# A nanobody against a WYL domain-containing protein: chemistry at a mixed-charge site

How does a binder hold a surface that carries both kinds of charge? The site here pairs a helix bearing two lysines and an aspartate with nearby strands and loops that add a histidine, another aspartate and polar groups. An acid on the binder can meet a lysine but will be repelled by an aspartate a short distance away; a base has the opposite problem. Each side chain therefore has to suit its immediate neighbors, not the surface on average.

The target is a WYL domain-containing protein from Methanomicrobiaceae, and the binder is a nanobody. All structures and binding outcomes below are computed estimates based on predicted interfaces; nothing has been measured in the laboratory.

Target sequence: MHSKICDAIKTKNQIKIIYDGQTRIINPHLIGIHHKSGKKTLRAYQVGGHSNSGKIPDWRMYSIDKISSVSHLDNSFEINQGYNPNDSHMSSIICRV

Starting nanobody: QVQLVESGGGVVQAGGSLRLSCAASGSSFRILKMAWYRQAPGNVRRLVAAIWASDGETNYEDSVRGRFTISRDNAENTVSLQMNSLKPEDTAIYYCNVHYLLAGSSLGEESWGQGTQVTVSS

Backbone model:
Amino acid sequence: MHSKICDAIKTKNQIKIIYDGQTRIINPHLIGIHHKSGKKTLRAYQVGGHSNSGKIPDWRMYSIDKISSVSHLDNSFEINQGYNPNDSHMSSIICRV
Amino acid sequence: QVQLVESGGGVVQAGGSLRLSCAASGSSFRILKMAWYRQAPGNVRRLVAAIWASDGETNYEDSVRGRFTISRDNAENTVSLQMNSLKPEDTAIYYCNVHYLLAGSSLGEESWGQGTQVTVSS
């Protein structure tokens, strides 16, 4: 699961994920270990799909264990404004842009 | 850097088939994604098909889905595009594109081929 997302991070490709049963279209930037939960966590800029808050585009964190599928999309992305490569919510970094 | 050698372009009648091939070479690299793009006169270069090295997932432009097949030889770092049921609107320069990591690098790199002409006559 997370290696497929890391490939998309390294190629700066948009992905579609099914997260908690809902479709999200995201620009994946970083996977790390969340400093509180200890779980693998994805930092991404959501550009489409479902949002409970309705605010799109925006930065999100996704628990990898709640992602049921990943599909690579055709579109590439540029690193989004506000990206922090030393994400303060992560105790360690697995991969990033 | 990774060097790309494309082959297989040419002229074919509508309804015909061509197979494009692209081989990646260089020192100590790992392929992440291989793709074909095309550019018709007066248009921007657009994705035709892509294949991901880790799991073989593919993406296709809608207009070629069902007619074109991208495939990869993992051992040879070669990507192919089988183009069936060709139409005059498939006429374009086709470019091989590869994303890769160099050994010891955490940064993704990208290379483009020089392009190969495909012409479909009616």

Residues are numbered sequentially along each chain. In the starting model, the nanobody's second loop (CDR2) does much of the work: Trp52 lies against target residues Thr11, Asn13 and His72, while Asp55 and Glu57 pair with target Lys4. The first loop (CDR1) adds Lys33, which hydrogen-bonds to target Asn13. The third loop (CDR3) lies near target Lys10 and Thr11. Each round tests one mutation on the template, meaning the best design so far.

## Round 1: glycine 108 to lysine

Q: Gly108 sits in CDR3 and makes only slight contact with target Lys10. What happens when mutation gives it a long, positively charged side chain?

A: The mutation is predicted to impair binding, so the template is unchanged. Lys108 now lies against target Lys10, and binder Arg30 gains a salt bridge with target Asp7. That gain does not rescue the design. A likely reason is bulk, placed where glycine had left room.

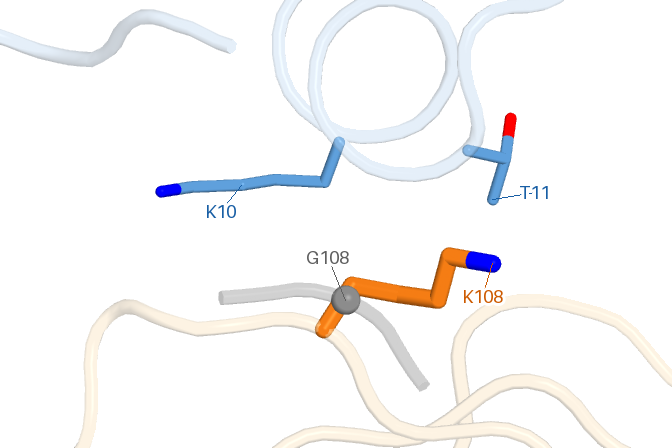
Close-up of glycine 108 to lysine, old side chain gray and new one orange, with target Lys10 and Thr11 in blue. Each close-up shows one of several predicted models, with close polar atoms joined by dashes; only those that persist from model to model count as bonds in the text.

## Round 2: serine 54 to arginine

Q: Ser54, in CDR2, hydrogen-bonds to target Asp7. Could arginine, with its positive charge, make more of that acid?

A: By the model, this version is much less likely to bind, and serine stays. The prediction no longer settles on a trustworthy placement, so there are no new contacts to interpret. The charges of arginine and Asp7 are complementary, so charge alone does not explain the loss; perhaps this template has no good room for so large a side chain.

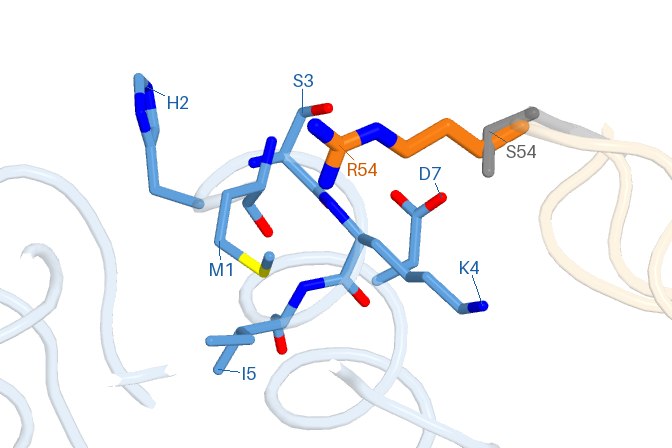
Close-up of serine 54 to arginine, laid onto the earlier design's pose, with target residues Met1 to Ile5 and Asp7.

## Round 3: leucine 101 to aspartate

Q: Leu101, in CDR3, has no steady contact with the target. Does an acidic side chain find a partner here?

A: It does find one, yet the mutation is predicted to be merely harmless, and the template stays as it was. Asp101 packs against target Lys10 and forms a salt bridge with it. Binder Leu32 also reaches Lys10, while Arg30 pairs with target Asp7 but sits close to the like-charged Lys10. In exchange, Ser54 loses its hydrogen bond to Asp7, and Ser106 loses its backbone hydrogen bond to Lys10. The gains and losses may roughly cancel.

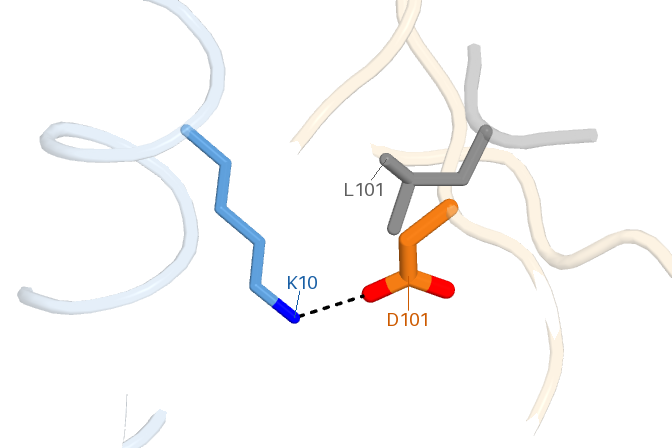
Close-up of leucine 101 to aspartate, with target Lys10.

## Round 4: serine 54 to glycine

Q: Return to Ser54 and its hydrogen bond to target Asp7. What if the side chain is removed altogether?

A: The predicted effect is strongly negative, and serine is kept. Again the model offers no dependable binding arrangement. Glycine has no side chain with which to hydrogen-bond to Asp7, and losing that polar contact probably contributes.

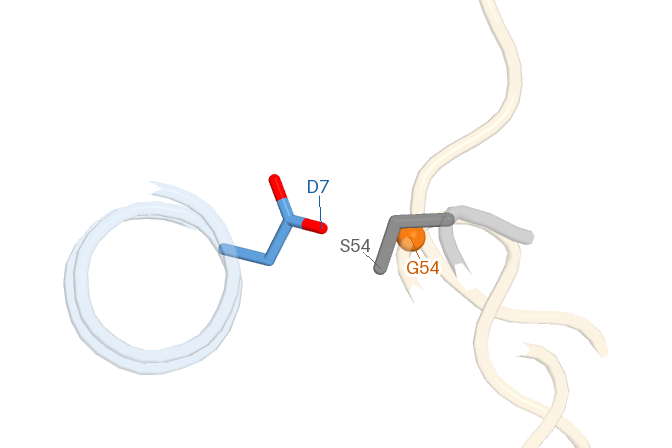
Close-up of serine 54 to glycine, laid onto the earlier design's pose, with target Asp7.

## Round 5: aspartate 55 to glutamate

Q: Asp55, in CDR2, packs against target Lys4 and forms a salt bridge with it. Glutamate has the same charge on a longer side chain. Does the extra length matter?

A: Hardly, according to the prediction: affinity neither rises nor falls appreciably, and the template keeps aspartate. Glu55 retains the salt bridge with Lys4, though the close packing is no longer seen. The preserved negative charge is the likely reason so little changes.

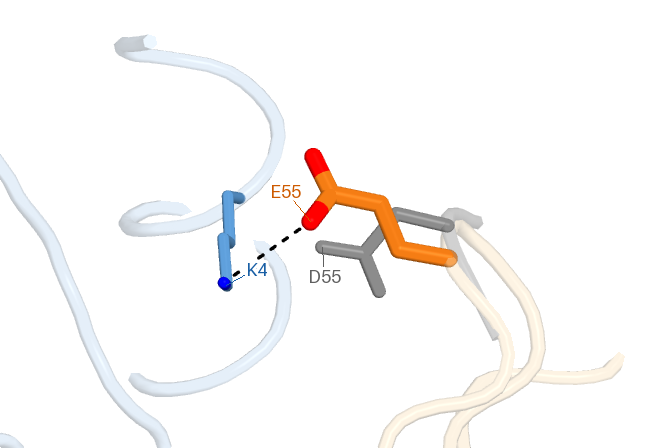
Close-up of aspartate 55 to glutamate, with target Lys4.

## Round 6: serine 106 to glycine

Q: Ser106, in CDR3, hydrogen-bonds to target Lys10 through its own backbone. Does the design notice if its side chain disappears?

A: The mutation is predicted to be harmless, with no real change in either direction, so serine remains in the template. Gly106 makes the same backbone hydrogen bond to Lys10. That fits a contact which never depended on the serine side chain.

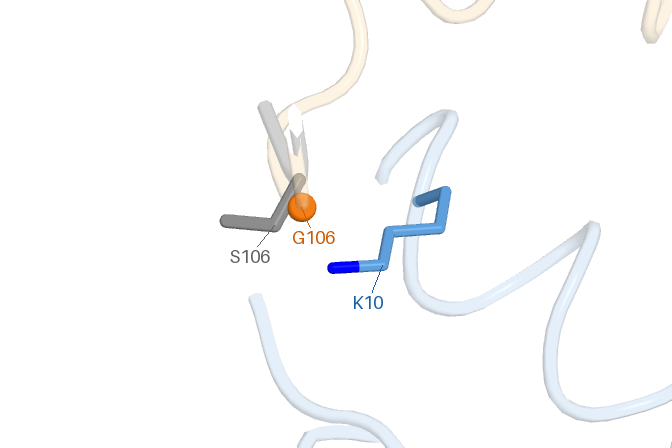
Close-up of serine 106 to glycine, with target Lys10.

## Round 7: glycine 108 to leucine

Q: Gly108 just grazes target Lys10. Would an uncharged, greasy side chain be accepted at this CDR3 position?

A: Predicted affinity falls sharply, and glycine stays. No reliable pose emerges from the model. Leucine has no charge to clash with Lys10, so repulsion cannot be the cause here. Bulk is the simpler inference, and it fits the lysine variant at this position too.

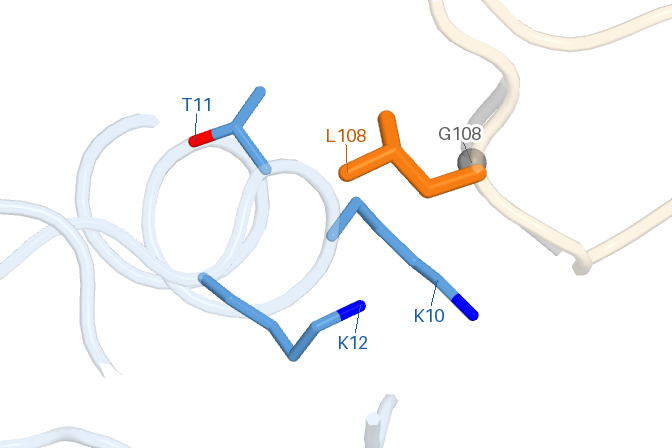
Close-up of glycine 108 to leucine, laid onto the earlier design's pose, with target Lys10, Thr11 and Lys12.

## Round 8: glutamate 57 to aspartate

Q: Glu57, in CDR2, forms a salt bridge with target Lys4. It also packs against target His72 and hydrogen-bonds to both its side chain and its backbone. Can the shorter aspartate do all this?

A: Not in the model, where the mutation is predicted to be harmful and is not carried forward. Asp57 keeps the salt bridge with Lys4, but every listed contact with His72 is gone. The shorter side chain probably cannot serve both neighbors at once.

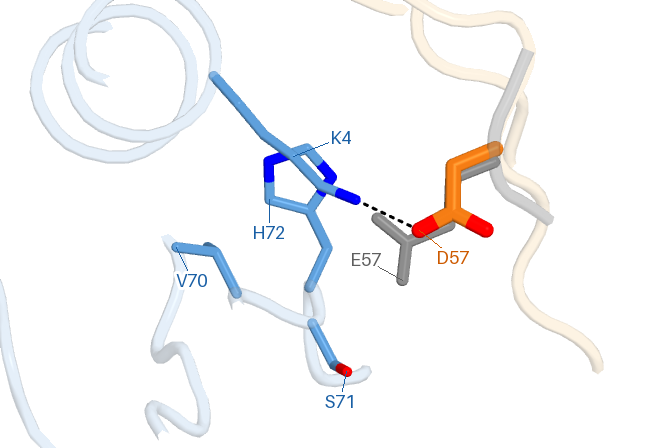
Close-up of glutamate 57 to aspartate, with target Lys4, Val70, Ser71 and His72.

## Round 9: glutamate 57 to phenylalanine

Q: Since Glu57 packs on target His72 as well as pairing with Lys4, might an aromatic ring do the job instead?

A: This design is far less likely to bind, by the model, and glutamate holds its place. The predicted complex loses its definition, leaving no contacts to read. Phenylalanine can neither pair with Lys4 by charge nor replace the hydrogen bonds to His72, which is a sufficient reason to expect trouble.

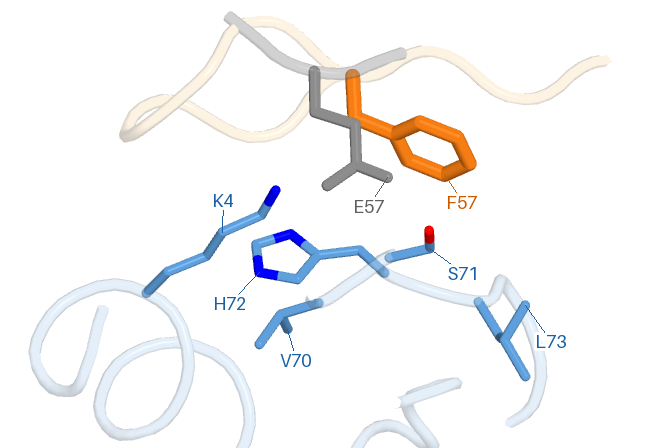
Close-up of glutamate 57 to phenylalanine, with target Lys4, Val70, Ser71, His72 and Leu73.

## Round 10: serine 106 to glutamine

Q: Ser106 touches target Lys10 through a backbone hydrogen bond. What does a longer, polar, uncharged side chain do at this spot?

A: It is predicted to improve binding, and the template now carries Gln106. The listed contact is the same as before, a backbone hydrogen bond to Lys10, so the contacts do not explain the gain.

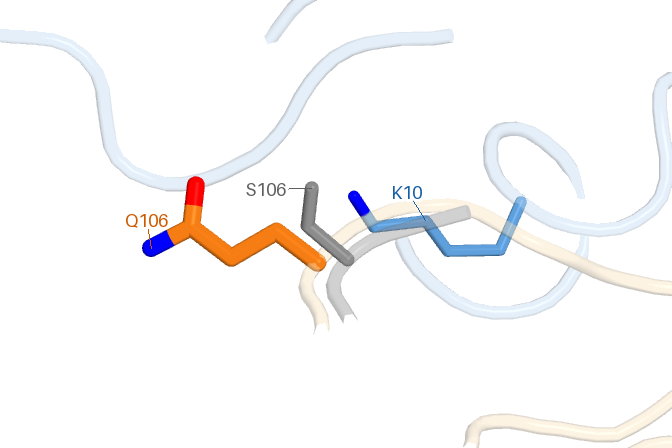
Close-up of serine 106 to glutamine, with target Lys10.

## Round 11: tryptophan 52 to phenylalanine

Q: Trp52, in CDR2, packs on target Thr11, Asn13 and His72. Is a smaller aromatic ring enough?

A: Apparently not: the predicted effect is negative and large, so tryptophan stays. The model loses its confident placement of the nanobody. Phenylalanine is still aromatic but covers less surface, and that lost coverage is the likely weakness.

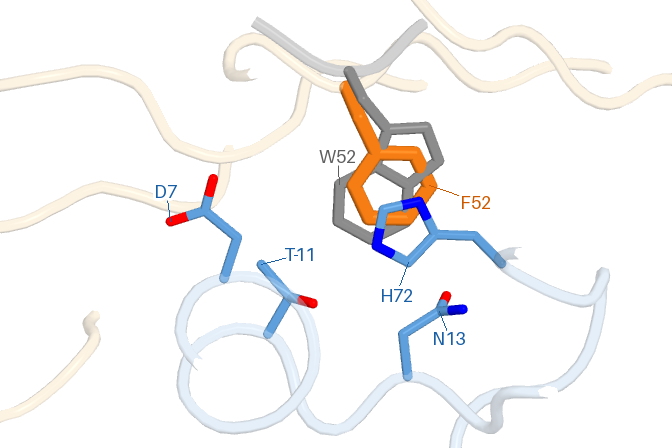
Close-up of tryptophan 52 to phenylalanine, with target Asp7, Thr11, Asn13 and His72.

## Round 12: serine 54 to arginine, with glutamine 106 in place

Q: Ser54 still hydrogen-bonds to target Asp7. Does arginine fare differently now that the template has Gln106?

A: No; this is again predicted to impair binding badly, and serine is retained. As before, the model gives no clear pose. The change at position 106 is evidently not enough to make arginine acceptable, and without a pose the cause stays open.

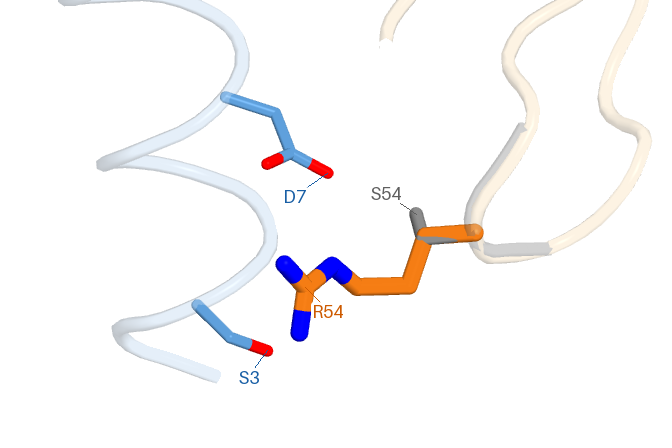
Close-up of serine 54 to arginine, laid onto the earlier design's pose, with target Ser3 and Asp7.

## Round 13: tryptophan 52 to leucine

Q: Trp52 spans target Thr11, Asn13 and His72. Could a compact, greasy side chain stand in for the large ring system?

A: Predicted affinity drops steeply, and the template does not change. The interface can no longer be placed with confidence. Leucine is hydrophobic but smaller and not aromatic, so greasiness alone seems insufficient.

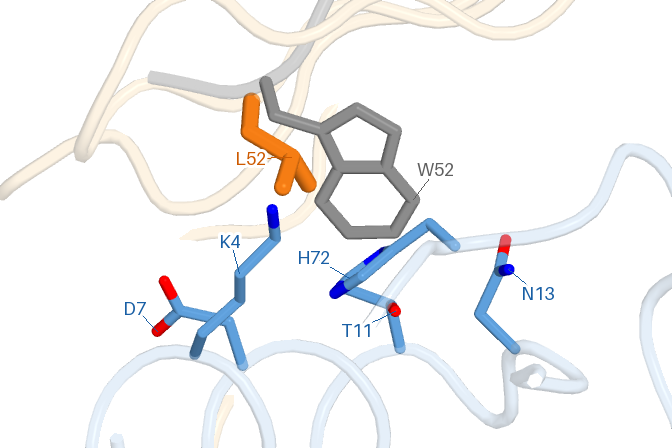
Close-up of tryptophan 52 to leucine, with target Lys4, Asp7, Thr11, Asn13 and His72.

## Round 14: tryptophan 52 to tyrosine

Q: Tyrosine combines an aromatic ring with a polar hydroxyl. Does that suit the mixed surroundings of Thr11, Asn13 and His72 on the target, where Trp52 now packs?

A: The mutation is predicted to be very harmful, and Trp52 remains. Once more no firm pose results. Phenylalanine, leucine and tyrosine are all smaller than tryptophan, so size is the reason that fits all three.

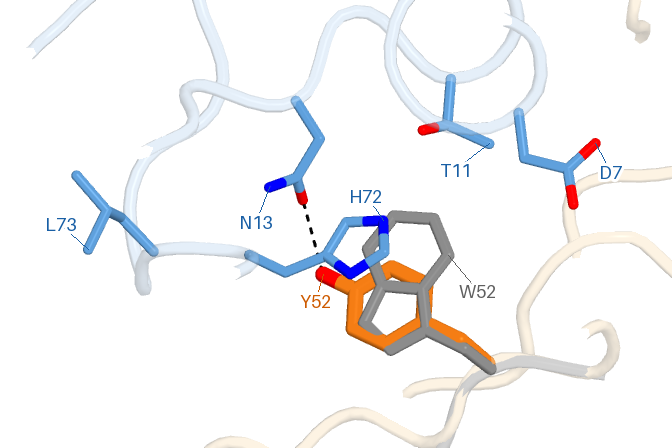
Close-up of tryptophan 52 to tyrosine, with target Asp7, Thr11, Asn13, His72 and Leu73.

## Round 15: aspartate 55 to leucine

Q: Asp55 forms a salt bridge with target Lys4. What if a neutral side chain of similar size replaces it?

A: The model considers this version much less likely to bind, and aspartate stays. The predicted pose is lost. Leucine cannot answer the positive charge of Lys4, whereas glutamate, which can, was tolerated at this position.

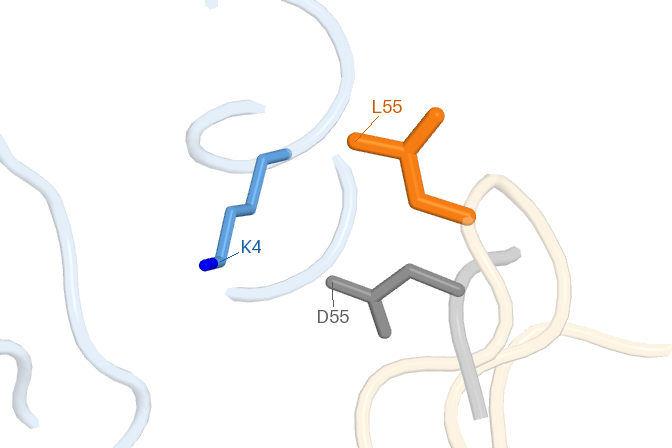
Close-up of aspartate 55 to leucine, with target Lys4.

## Round 16: lysine 33 to arginine

Q: Lys33, in CDR1, hydrogen-bonds to target Asn13. Arginine is also positive, but its end group is larger. Is the swap neutral?

A: It is predicted to be harmful, and lysine is kept. Arg33 only grazes target Thr11, Asn13 and Asp74, and the hydrogen bond to Asn13 is missing. Keeping the charge does not keep the contact; the bulkier end group may simply fit less well.

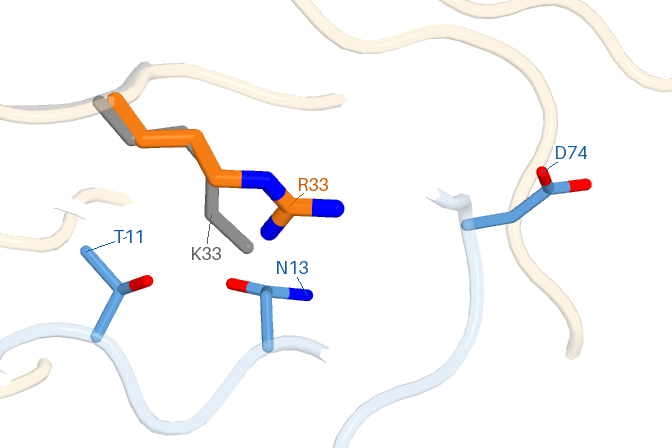
Close-up of lysine 33 to arginine, with target Thr11, Asn13 and Asp74.

## Round 17: asparagine 59 to proline

Q: Asn59, at the end of CDR2, hydrogen-bonds to the backbone of target His72 and to target Asp74. Can proline take over?

A: The predicted effect is negative, and severely so; asparagine remains. No dependable arrangement survives in the model. Proline's side chain has no polar group to make those hydrogen bonds, which likely accounts for at least part of the loss.

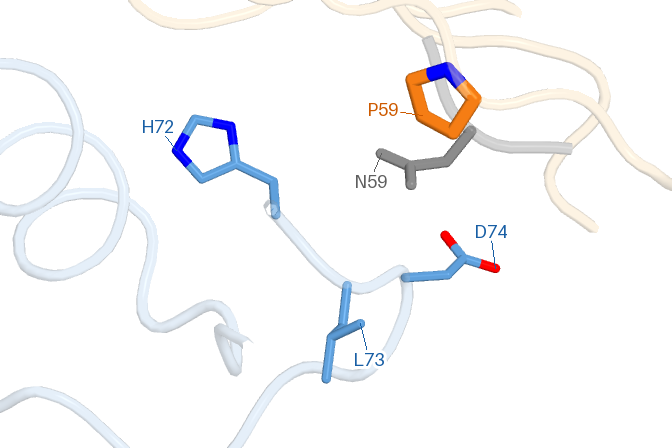
Close-up of asparagine 59 to proline, with target His72, Leu73 and Asp74.

## Round 18: leucine 101 to aspartate, with glutamine 106 in place

Q: Leu101 still lacks a steady partner on the target. Does aspartate behave differently beside Gln106?

A: This time the mutation is predicted to be helpful, and Asp101 joins Gln106 in the template. It packs on target Lys10 and forms a salt bridge with it, a natural match of opposite charges. Binder Leu32 now reaches Lys10, and Arg30 pairs with target Asp7 while lying near the like-charged Lys10. Some contacts go: Leu47 with target Asp74, Asn59 with the backbone of target His72, and the backbone hydrogen bond from Gln106 to Lys10. Why the same mutation was neutral with Ser106 is not clear from the contacts.

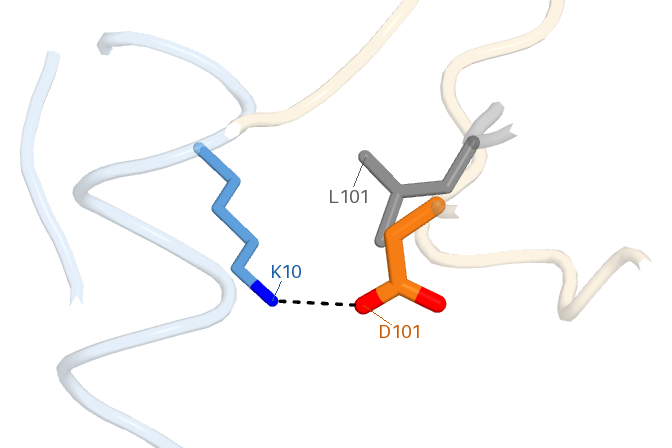
Close-up of leucine 101 to aspartate, with target Lys10.

## Round 19: serine 54 to arginine, with aspartate 101 and glutamine 106 in place

Q: In this template Ser54 barely reaches target Asp7, which is paired with binder Arg30 instead. What does arginine at position 54 do now?

A: It is predicted to improve binding, and Arg54 enters the template. It forms a salt bridge with target Asp7 and packs on target Ser3 and Lys4. Asn59 regains its hydrogen bond to the backbone of target His72 but loses its packing on Asp74, and Arg30 gives up its salt bridge with Asp7. The opposite charges of Arg54 and Asp7 suit each other. Asp101 is the only template difference from the previous arginine test, so the effect seems to depend on it, though the contacts do not show how.

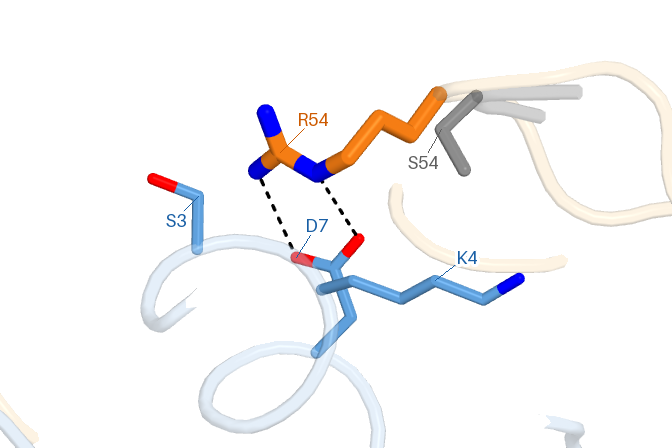
Close-up of serine 54 to arginine, with target Ser3, Lys4 and Asp7.

## The best design and what this target wants

The best design overall carries arginine 54, aspartate 101 and glutamine 106, and its predicted affinity is far higher than that of the starting nanobody.

Final nanobody: QVQLVESGGGVVQAGGSLRLSCAASGSSFRILKMAWYRQAPGNVRRLVAAIWARDGETNYEDSVRGRFTISRDNAENTVSLQMNSLKPEDTAIYYCNVHYDLAGSQLGEESWGQGTQVTVSS

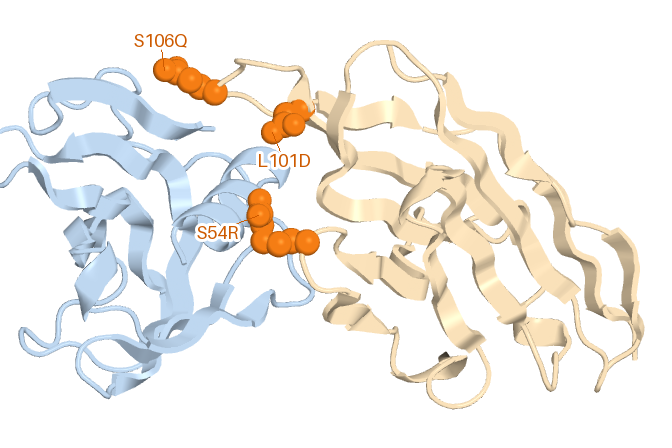
The whole final complex, target pale blue and binder pale orange, with the side chains that differ from the start as orange spheres.

The predictions favor acids facing the target's lysines. Position 55 needs a negative charge for Lys4, and aspartate or glutamate will do. Position 57 is stricter: glutamate serves both Lys4 and His72, while aspartate loses His72. At position 101, aspartate pairs with Lys10, but its benefit appears only with Gln106 present.

Position 52 calls for tryptophan, since every smaller replacement tried there is predicted to be much worse. Lysine at 33 and asparagine at 59 are favored for their hydrogen bonds, and neither arginine at 33 nor proline at 59 is an adequate substitute.

Position 54 depends on context. Serine is preferred to glycine, and arginine pays off only once Asp101 is in place. Position 106 tolerates glycine and favors glutamine. In the final model Gln106 touches target Ile93 and Arg96, contacts not seen when it was introduced, so they are at best a partial clue.

What to avoid, by these predictions, is bulk at position 108, neutral side chains opposite Lys4, and smaller stand-ins for Trp52. It is also worth retesting a rejected mutation when its surroundings change: positions 54 and 101 both gave a different answer in a later template.